# Fitting a nanobody around a tyrosine on acylphosphatase

A tyrosine juts from a helix of the target, an acylphosphatase from Bacillaceae, offering an aromatic ring to lean on and a hydroxyl to hydrogen-bond with. The starting nanobody gathers its binding loops, the CDRs, around it.

Target sequence: MVKTKLFVHGHVQGVGFRYYAQTKAIHRNIKGFAKNMDNGSVEIVAEGETRQLEAFIDDMKKGSPLAKVKDIEQTECSEEETFSAFDIRY

Starting nanobody: QVQLQESGGGLVQPGGSLRLSCAASGSLSRLLGMGWYRQPPGKQREWVATIYSNGVTDYADSVKGRFAISRDNAKNTVYLQMNDLKPEDTAVYYCNAAERSGISWGQGTQVTVSS

Predicted starting complex, target first:
Amino acid sequence: MVKTKLFVHGHVQGVGFRYYAQTKAIHRNIKGFAKNMDNGSVEIVAEGETRQLEAFIDDMKKGSPLAKVKDIEQTECSEEETFSAFDIRY
Amino acid sequence: QVQLQESGGGLVQPGGSLRLSCAASGSLSRLLGMGWYRQPPGKQREWVATIYSNGVTDYADSVKGRFAISRDNAKNTVYLQMNDLKPEDTAVYYCNAAERSGISWGQGTQVTVSS
């Protein structure tokens, strides 16, 4: 199990991106959350098997049909929280 | 708050077909998308198909070519046409809907595929 943090930049709020992220997380067995940030980006904390996490990140690069993903920052995740699902946070 | 009601589940033989419906009602703001998920016995819930507000569809690989998601905008209802059903398709099927204020889930409908 690997945990990472992403900040997804672009036209990614109000376009169903967090729903898309949850859909792909369920598909890839990824736990964590997606949250809209005040600067217009989407923060994603993702935990899963290495191969599935790599696939999930690729899904985030593609984005939902209405989103335009410009860039994804990936950083080490310092979250101590354990996750049983992939949630949308507000 | 959006309320969702699934229907159309049942018992069917392998190779058969079923059509599931998910009717949305309540405080409908602009829907962003609706989707189908399933939970097989003793397993975690898995994604099946999604239809976005612009009409774009997406499917899990395990159901591509056999299942089709569609939407009737006049009825605020999405459908899941399930063809060539297999025993591994046995599950409780859930609908969800995403709108600006959050995601709502239905209560589920049982689909059983057995010889």

Numbering is sequential along each chain, with no antibody scheme, which makes that tyrosine Tyr19. Farther along its helix, the target's Thr23, Ile26 and His27 meet the nanobody's framework, while target loops around Gly16 and Pro65 meet CDR1 and CDR2, respectively.

Every structure and outcome here comes from computation rather than experiment. Each variant makes one swap in the running best, which at first is the starting nanobody.

## 1. What does tyrosine do at position 50?

Thr50→Tyr brings a large predicted loss. This CDR2 threonine rests against the target's Tyr19, and with tyrosine in its place the nanobody cannot be placed reliably. The ring is probably too big for the space.

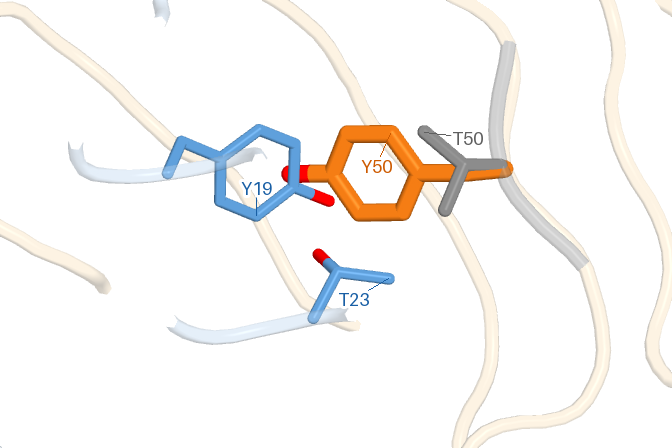
Thr50→Tyr laid onto the earlier design's pose, with the old side chain gray, the new one orange, and the target's Tyr19 and Thr23 blue. In every panel, a dashed line is a polar contact in that particular model; only those that persist from model to model count as bonds in the text.

## 2. How does serine fare at position 54?

Asn54→Ser leaves the prediction essentially unchanged and is not kept. In CDR2, asparagine lies against the target's Leu66, whereas the shorter serine only grazes Pro65. The Leu66 contact seems to count for little.

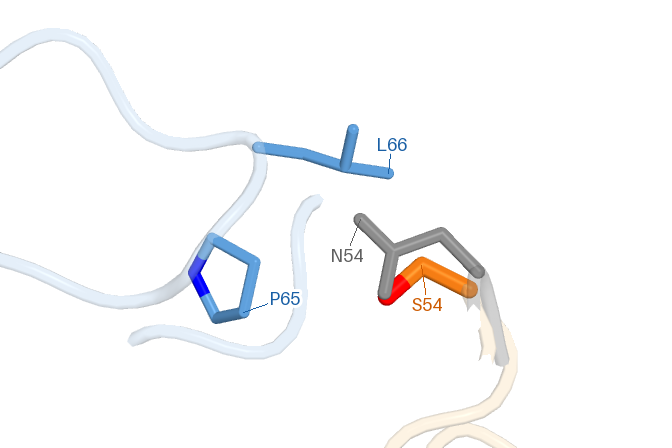
Asn54→Ser beside the target's Pro65 and Leu66.

## 3. What if Leu32 becomes small and polar?

Leu32→Ser underperforms badly in silico. The CDR1 leucine covers the target's Gly16, and the serine variant finds no convincing binding arrangement. Glycine leaves backbone exposed for a nonpolar side chain to lie on, a job for which serine is likely too short and polar.

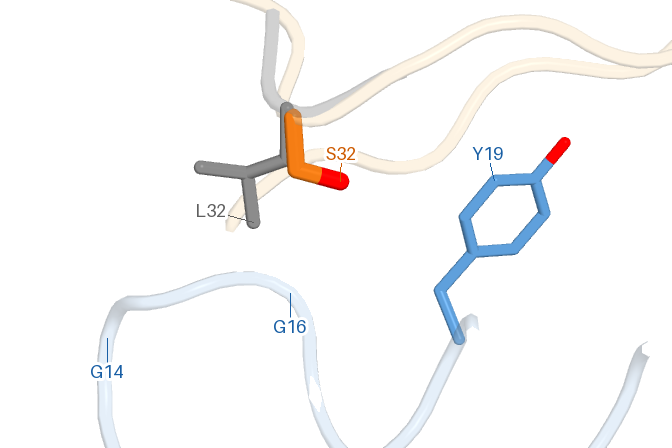
Leu32→Ser overlaid on the earlier design's pose, with the target's Gly14, Gly16 and Tyr19.

## 4. What happens with glutamine at position 33?

The predicted loss from Gly33→Gln is large. This CDR1 glycine just brushes the target's Tyr19, and with glutamine the model of the complex becomes uncertain. A side chain here may crowd the target's helix.

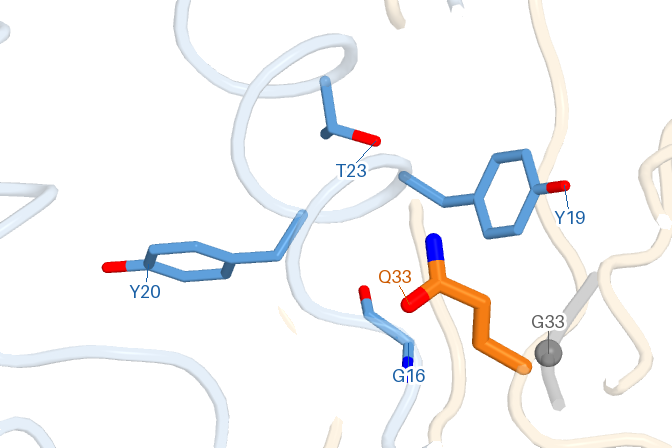
Gly33→Gln with the target's Gly16, Tyr19, Tyr20 and Thr23.

## 5. How does isoleucine compare with Asn96?

Asn96→Ile underperforms by a wide margin in silico. The CDR3 asparagine both presses against the target's Tyr19 and hydrogen-bonds to it, while the variant has no dependable fit. Isoleucine's branched hydrocarbon side chain cannot make that bond, a plausible cause of the drop.

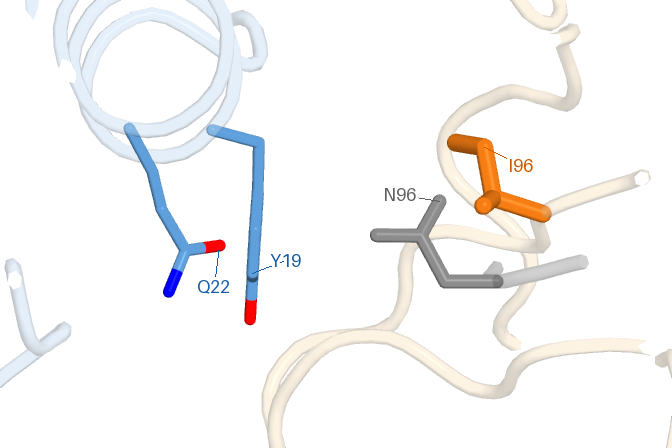
Asn96→Ile near the target's Tyr19 and Gln22.

## 6. What does valine do at position 101?

Ser101→Val is a draw in silico, so serine stays. Either residue at this CDR3 position only skims the target's Tyr90, which suggests that trading a hydroxyl for nonpolar bulk matters little at this edge.

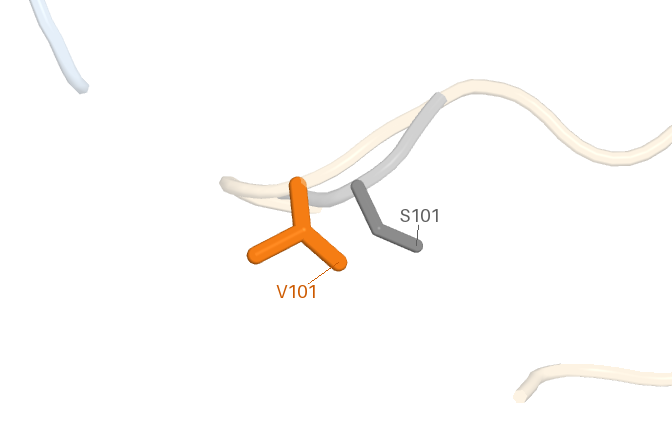
Ser101→Val, with no target residue close enough to be drawn.

## 7. What about lysine at position 33?

Gly33→Lys produces a large predicted loss. Glycine's light touch on the target's Tyr19 gives way to a complex too uncertain to interpret. Lysine is charged and glutamine neutral, so their shared result points toward size or backbone shape.

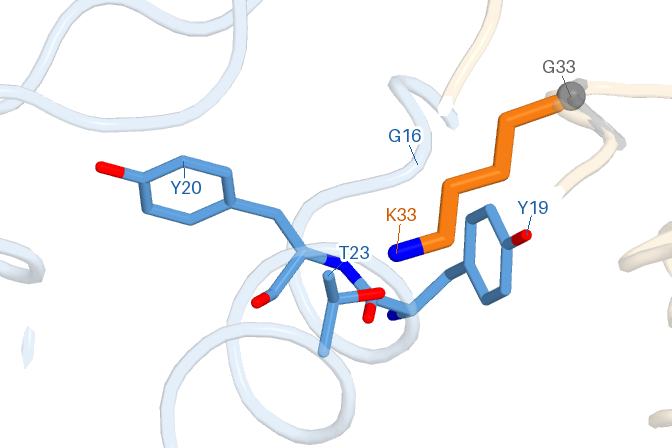
Gly33→Lys placed on the earlier design's pose, with the target's Gly16, Tyr19, Tyr20 and Thr23.

## 8. What comes of a larger ring at position 52?

Tyr52→Trp outperforms the starting design in silico and becomes the running best. The CDR2 tyrosine leans on the target's Pro65. Tryptophan keeps that contact and also reaches the target's Gly16, Tyr19, Tyr20 and Ser64, although the nanobody's Thr50 eases away from Tyr19.

Aromatic faces pair well with proline rings, and the broader indole probably helps by spanning the space between that loop and the helix.

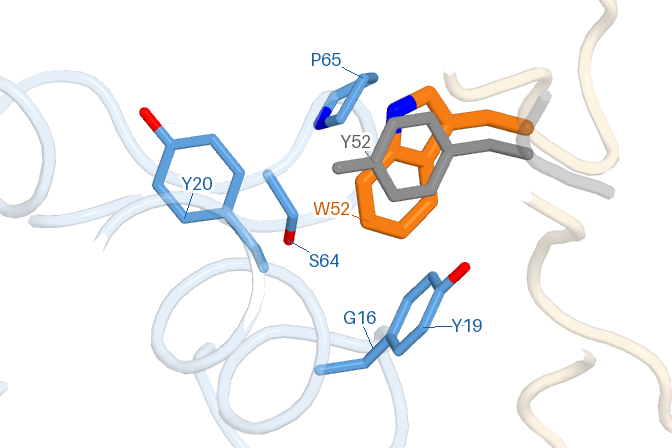
Tyr52→Trp among the target's Gly16, Tyr19, Tyr20, Ser64 and Pro65.

## 9. How does methionine compare with Trp52?

With Trp52→Met comes a large predicted loss. Tryptophan bridges the target's helix and Pro65 loop, whereas methionine leaves the nanobody's placement in doubt. Being nonpolar is apparently not enough, as a flexible chain lacks the flat face that tyrosine and tryptophan share.

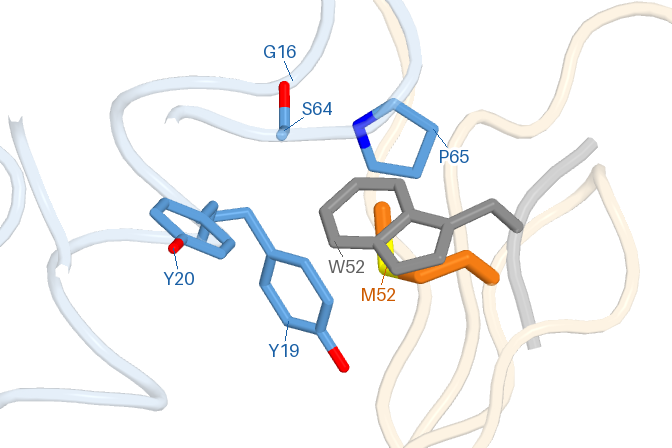
Trp52→Met with the target's Gly16, Tyr19, Tyr20, Ser64 and Pro65.

## 10. What does leucine do at position 35?

Gly35→Leu heavily underperforms the running best in silico. The backbone of this CDR1 glycine hydrogen-bonds to the target's Tyr19, and no credible complex emerges with leucine. Its bulk may prevent the close approach that the bond requires.

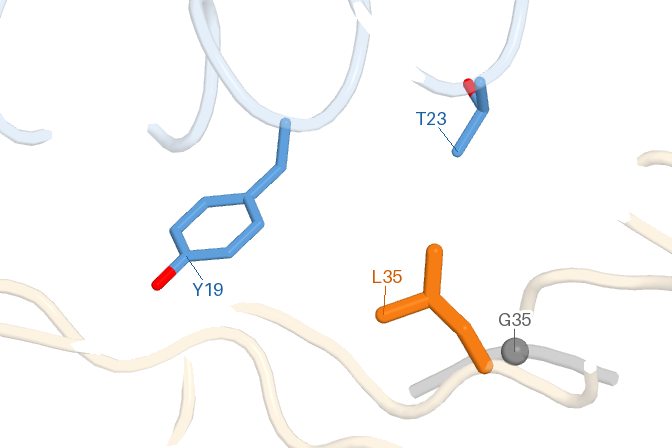
Gly35→Leu beside the target's Tyr19 and Thr23.

## 11. What if Thr50 trades its hydroxyl for a methyl?

Thr50→Val gives a predicted loss. In the running best, threonine makes only glancing contact with the target's Tyr19 and Thr23. Valine settles against Tyr19, while the nanobody's Leu32 picks up the target's Val15 and its Arg100 picks up Gly14. These added contacts do not explain the loss.

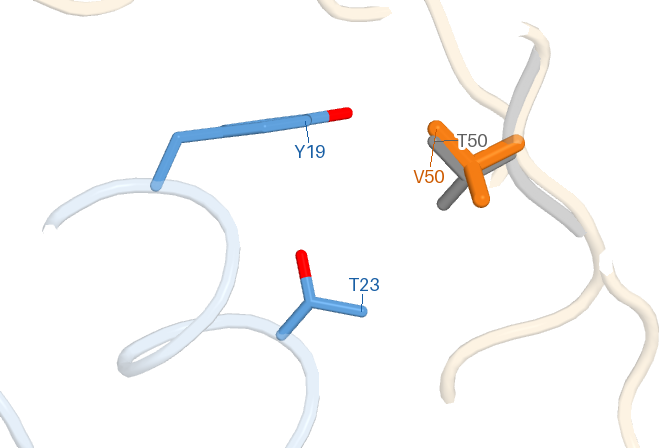
Thr50→Val next to the target's Tyr19 and Thr23.

## 12. How does proline fare at position 33?

In silico, Gly33→Pro underperforms severely. Where glycine sits at the edge of the target's Tyr19, proline yields no trustworthy model of the interface. It restricts the backbone and removes an amide hydrogen, either of which could distort CDR1.

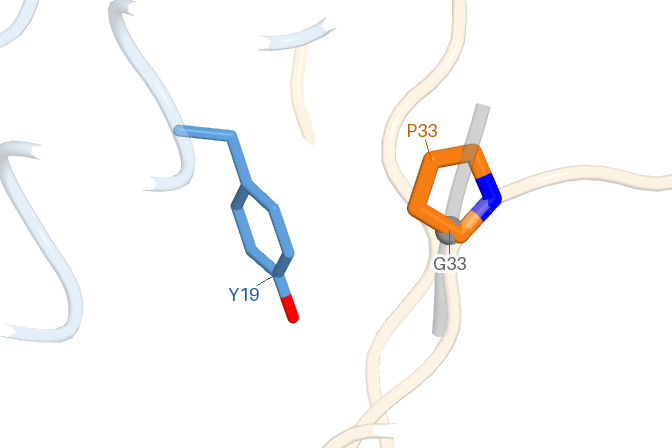
Gly33→Pro near the target's Tyr19.

## 13. And serine at position 33?

Gly33→Ser is another large predicted loss. Even this small side chain replaces glycine's faint contact with the target's Tyr19 with an unresolved binding mode. Since glutamine, lysine, proline and serine fare alike, the position probably needs glycine's tiny size or its unusual backbone freedom.

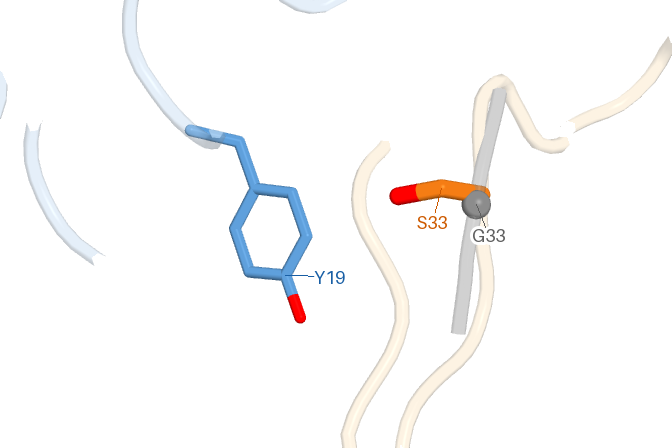
Gly33→Ser alongside the target's Tyr19.

## 14. What does histidine do at position 103?

Ile103→His underperforms sharply in silico. The CDR3 isoleucine nestles against the target's Tyr19 and Ile88, while the variant cannot be positioned with any certainty. A rigid, polar ring may be a poor match for this largely nonpolar patch.

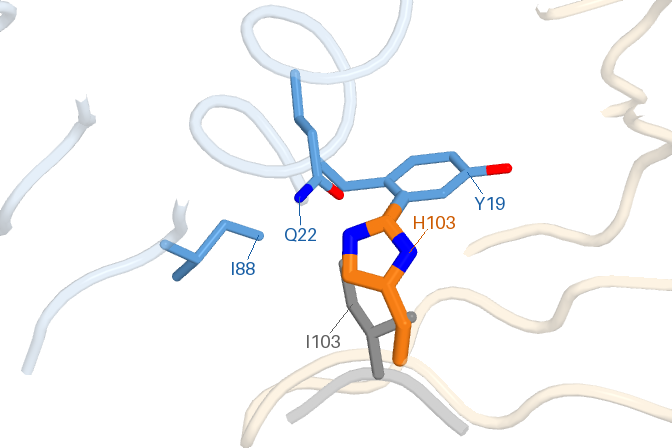
Ile103→His with the target's Tyr19, Gln22 and Ile88.

## 15. What if Leu32 becomes aromatic?

Leu32→Phe delivers a predicted gain and joins Trp52 in the running best. Leucine covers the target's Gly16, but phenylalanine lies along Gly14, Val15 and Gly16. A flat ring likely suits the exposed backbone of this glycine-rich loop, in line with serine's poor showing.

Elsewhere, the nanobody's Trp52 lets go of the target's Gly16, and its framework Gln44 gains a hydrogen bond to the target's Lys31.

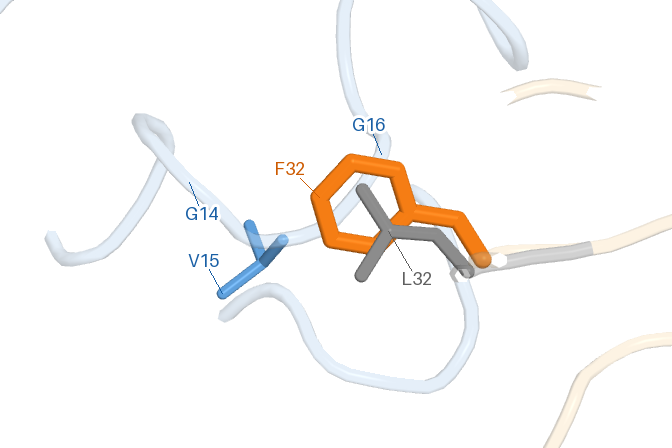
Leu32→Phe with the target's Gly14, Val15 and Gly16.

## 16. How does glutamate fare at position 54?

Asn54→Glu outperforms the running best in silico and is carried forward. By now asparagine only brushes the target's Pro65 and Leu66, whereas glutamate rests on Pro65. The bond between the nanobody's Gln44 and the target's Lys31 disappears.

No salt bridge forms at position 54, so the benefit may come from glutamate's longer reach, which serine could not offer.

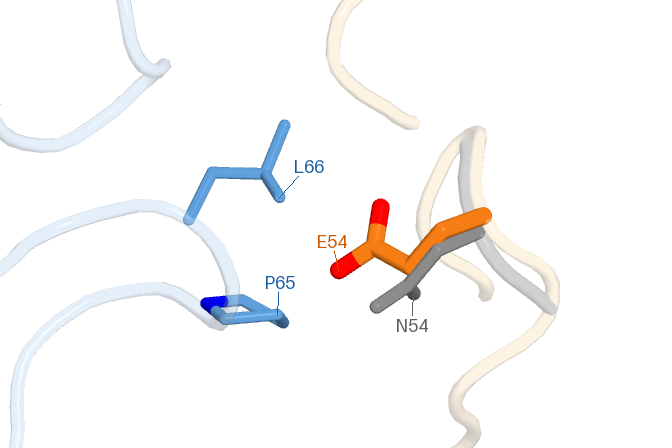
Asn54→Glu near the target's Pro65 and Leu66.

## 17. What if Ile103 is one carbon shorter?

Ile103→Val yields a predicted gain and enters the running best. Isoleucine sits snugly against the target's Tyr19 and Ile88, while valine only grazes those residues, Gln22 and Tyr90. Looser contact does not account for the improvement. Unlike histidine, valine keeps a branched, nonpolar shape, and it may simply be easier to accommodate.

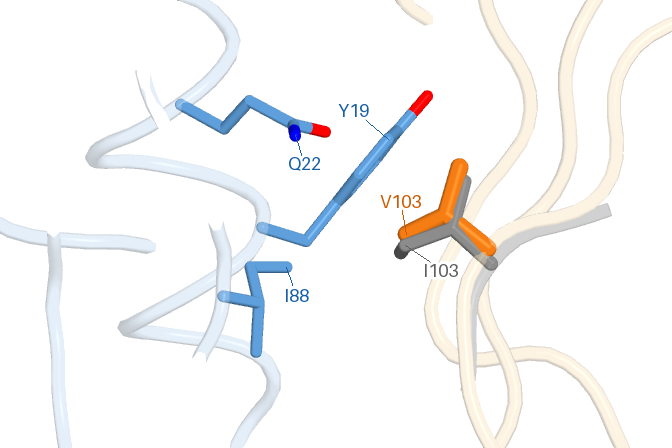
Ile103→Val beside the target's Tyr19, Gln22 and Ile88.

## 18. What does serine do at position 102?

Gly102→Ser comes out about level in silico and is not adopted. The CDR3 glycine lightly touches the target's Tyr90, and serine forms a backbone hydrogen bond to it. The nanobody's Glu54 also shifts from the target's Pro65 to Leu66. A bond at the rim may add little because water can supply a similar one.

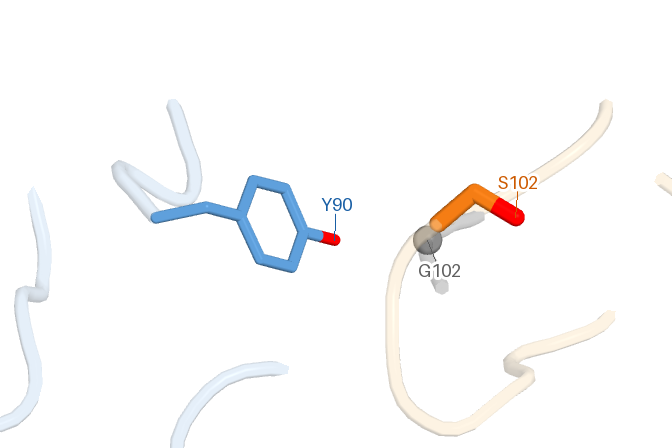
Gly102→Ser next to the target's Tyr90.

## 19. How does threonine compare with Gly35?

Gly35→Thr results in a predicted loss, so glycine stays. Threonine keeps the backbone hydrogen bond to the target's Tyr19 and bonds to it through its side chain too, and the nanobody's Asn96 gains a backbone bond there.

In the framework, however, Tyr37 loses its hydrogen bond to the target's Thr23, Trp47 comes off that same residue, and Trp105 leaves the target's Ile26. A side chain here seems to push the framework away from the helix, which would fit the larger loss with leucine.

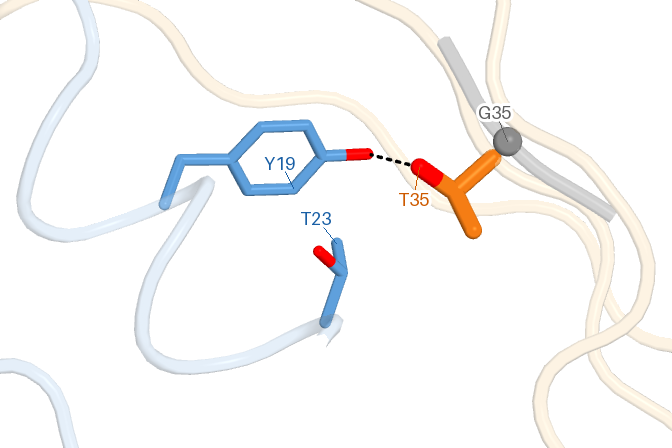
Gly35→Thr with the target's Tyr19 and Thr23.

## What this target wants from a binder

The best design overall carries Leu32→Phe, Tyr52→Trp, Asn54→Glu and Ile103→Val. It far outperforms the start in silico, and its interface is predicted with confidence.

Final nanobody: QVQLQESGGGLVQPGGSLRLSCAASGSLSRLFGMGWYRQPPGKQREWVATIWSEGVTDYADSVKGRFAISRDNAKNTVYLQMNDLKPEDTAVYYCNAAERSGVSWGQGTQVTVSS

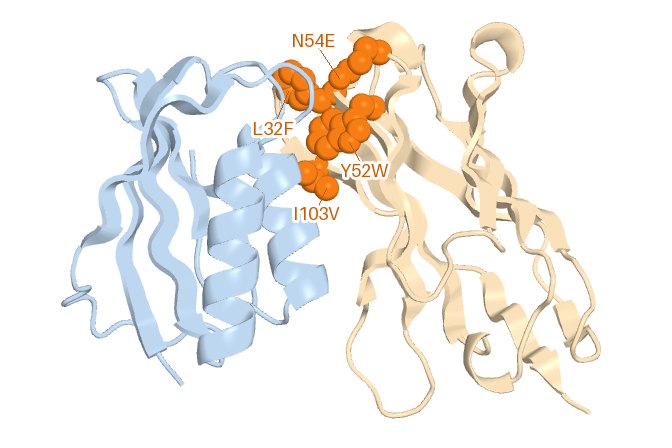
The whole final complex, with the target pale blue, the nanobody pale orange, and the side chains that differ from the start as orange spheres.

The predictions favor a close, uncrowded fit around the target's Tyr19, with hydrogen bonds from the nanobody's Asn96 and Gly35 backbone and its small Ala98 alongside. On the flanks they favor broad aromatic side chains: Phe32 over the target's glycine-rich loop, and Trp52 between its helix and Pro65. Glutamate does best of the residues tried at binder position 54, joining Val56 on that proline, and compact, nonpolar valine does best at 103.

Along the helix, the nanobody's aromatic Tyr37, Trp47 and Trp105 cover the target's Thr23, Ile26 and His27, while its Asp58 forms a salt bridge with the target's Lys24. No swap tests these positions directly.

The predictions argue against replacing the binder's Gly33 or Gly35, putting tyrosine or valine at 50, removing the ring at 52, making 96 nonpolar, or placing serine at 32 or histidine at 103. Extra contacts alone do not guarantee a predicted gain, and the favored design pairs wide coverage of the target's loops with room for its central tyrosine.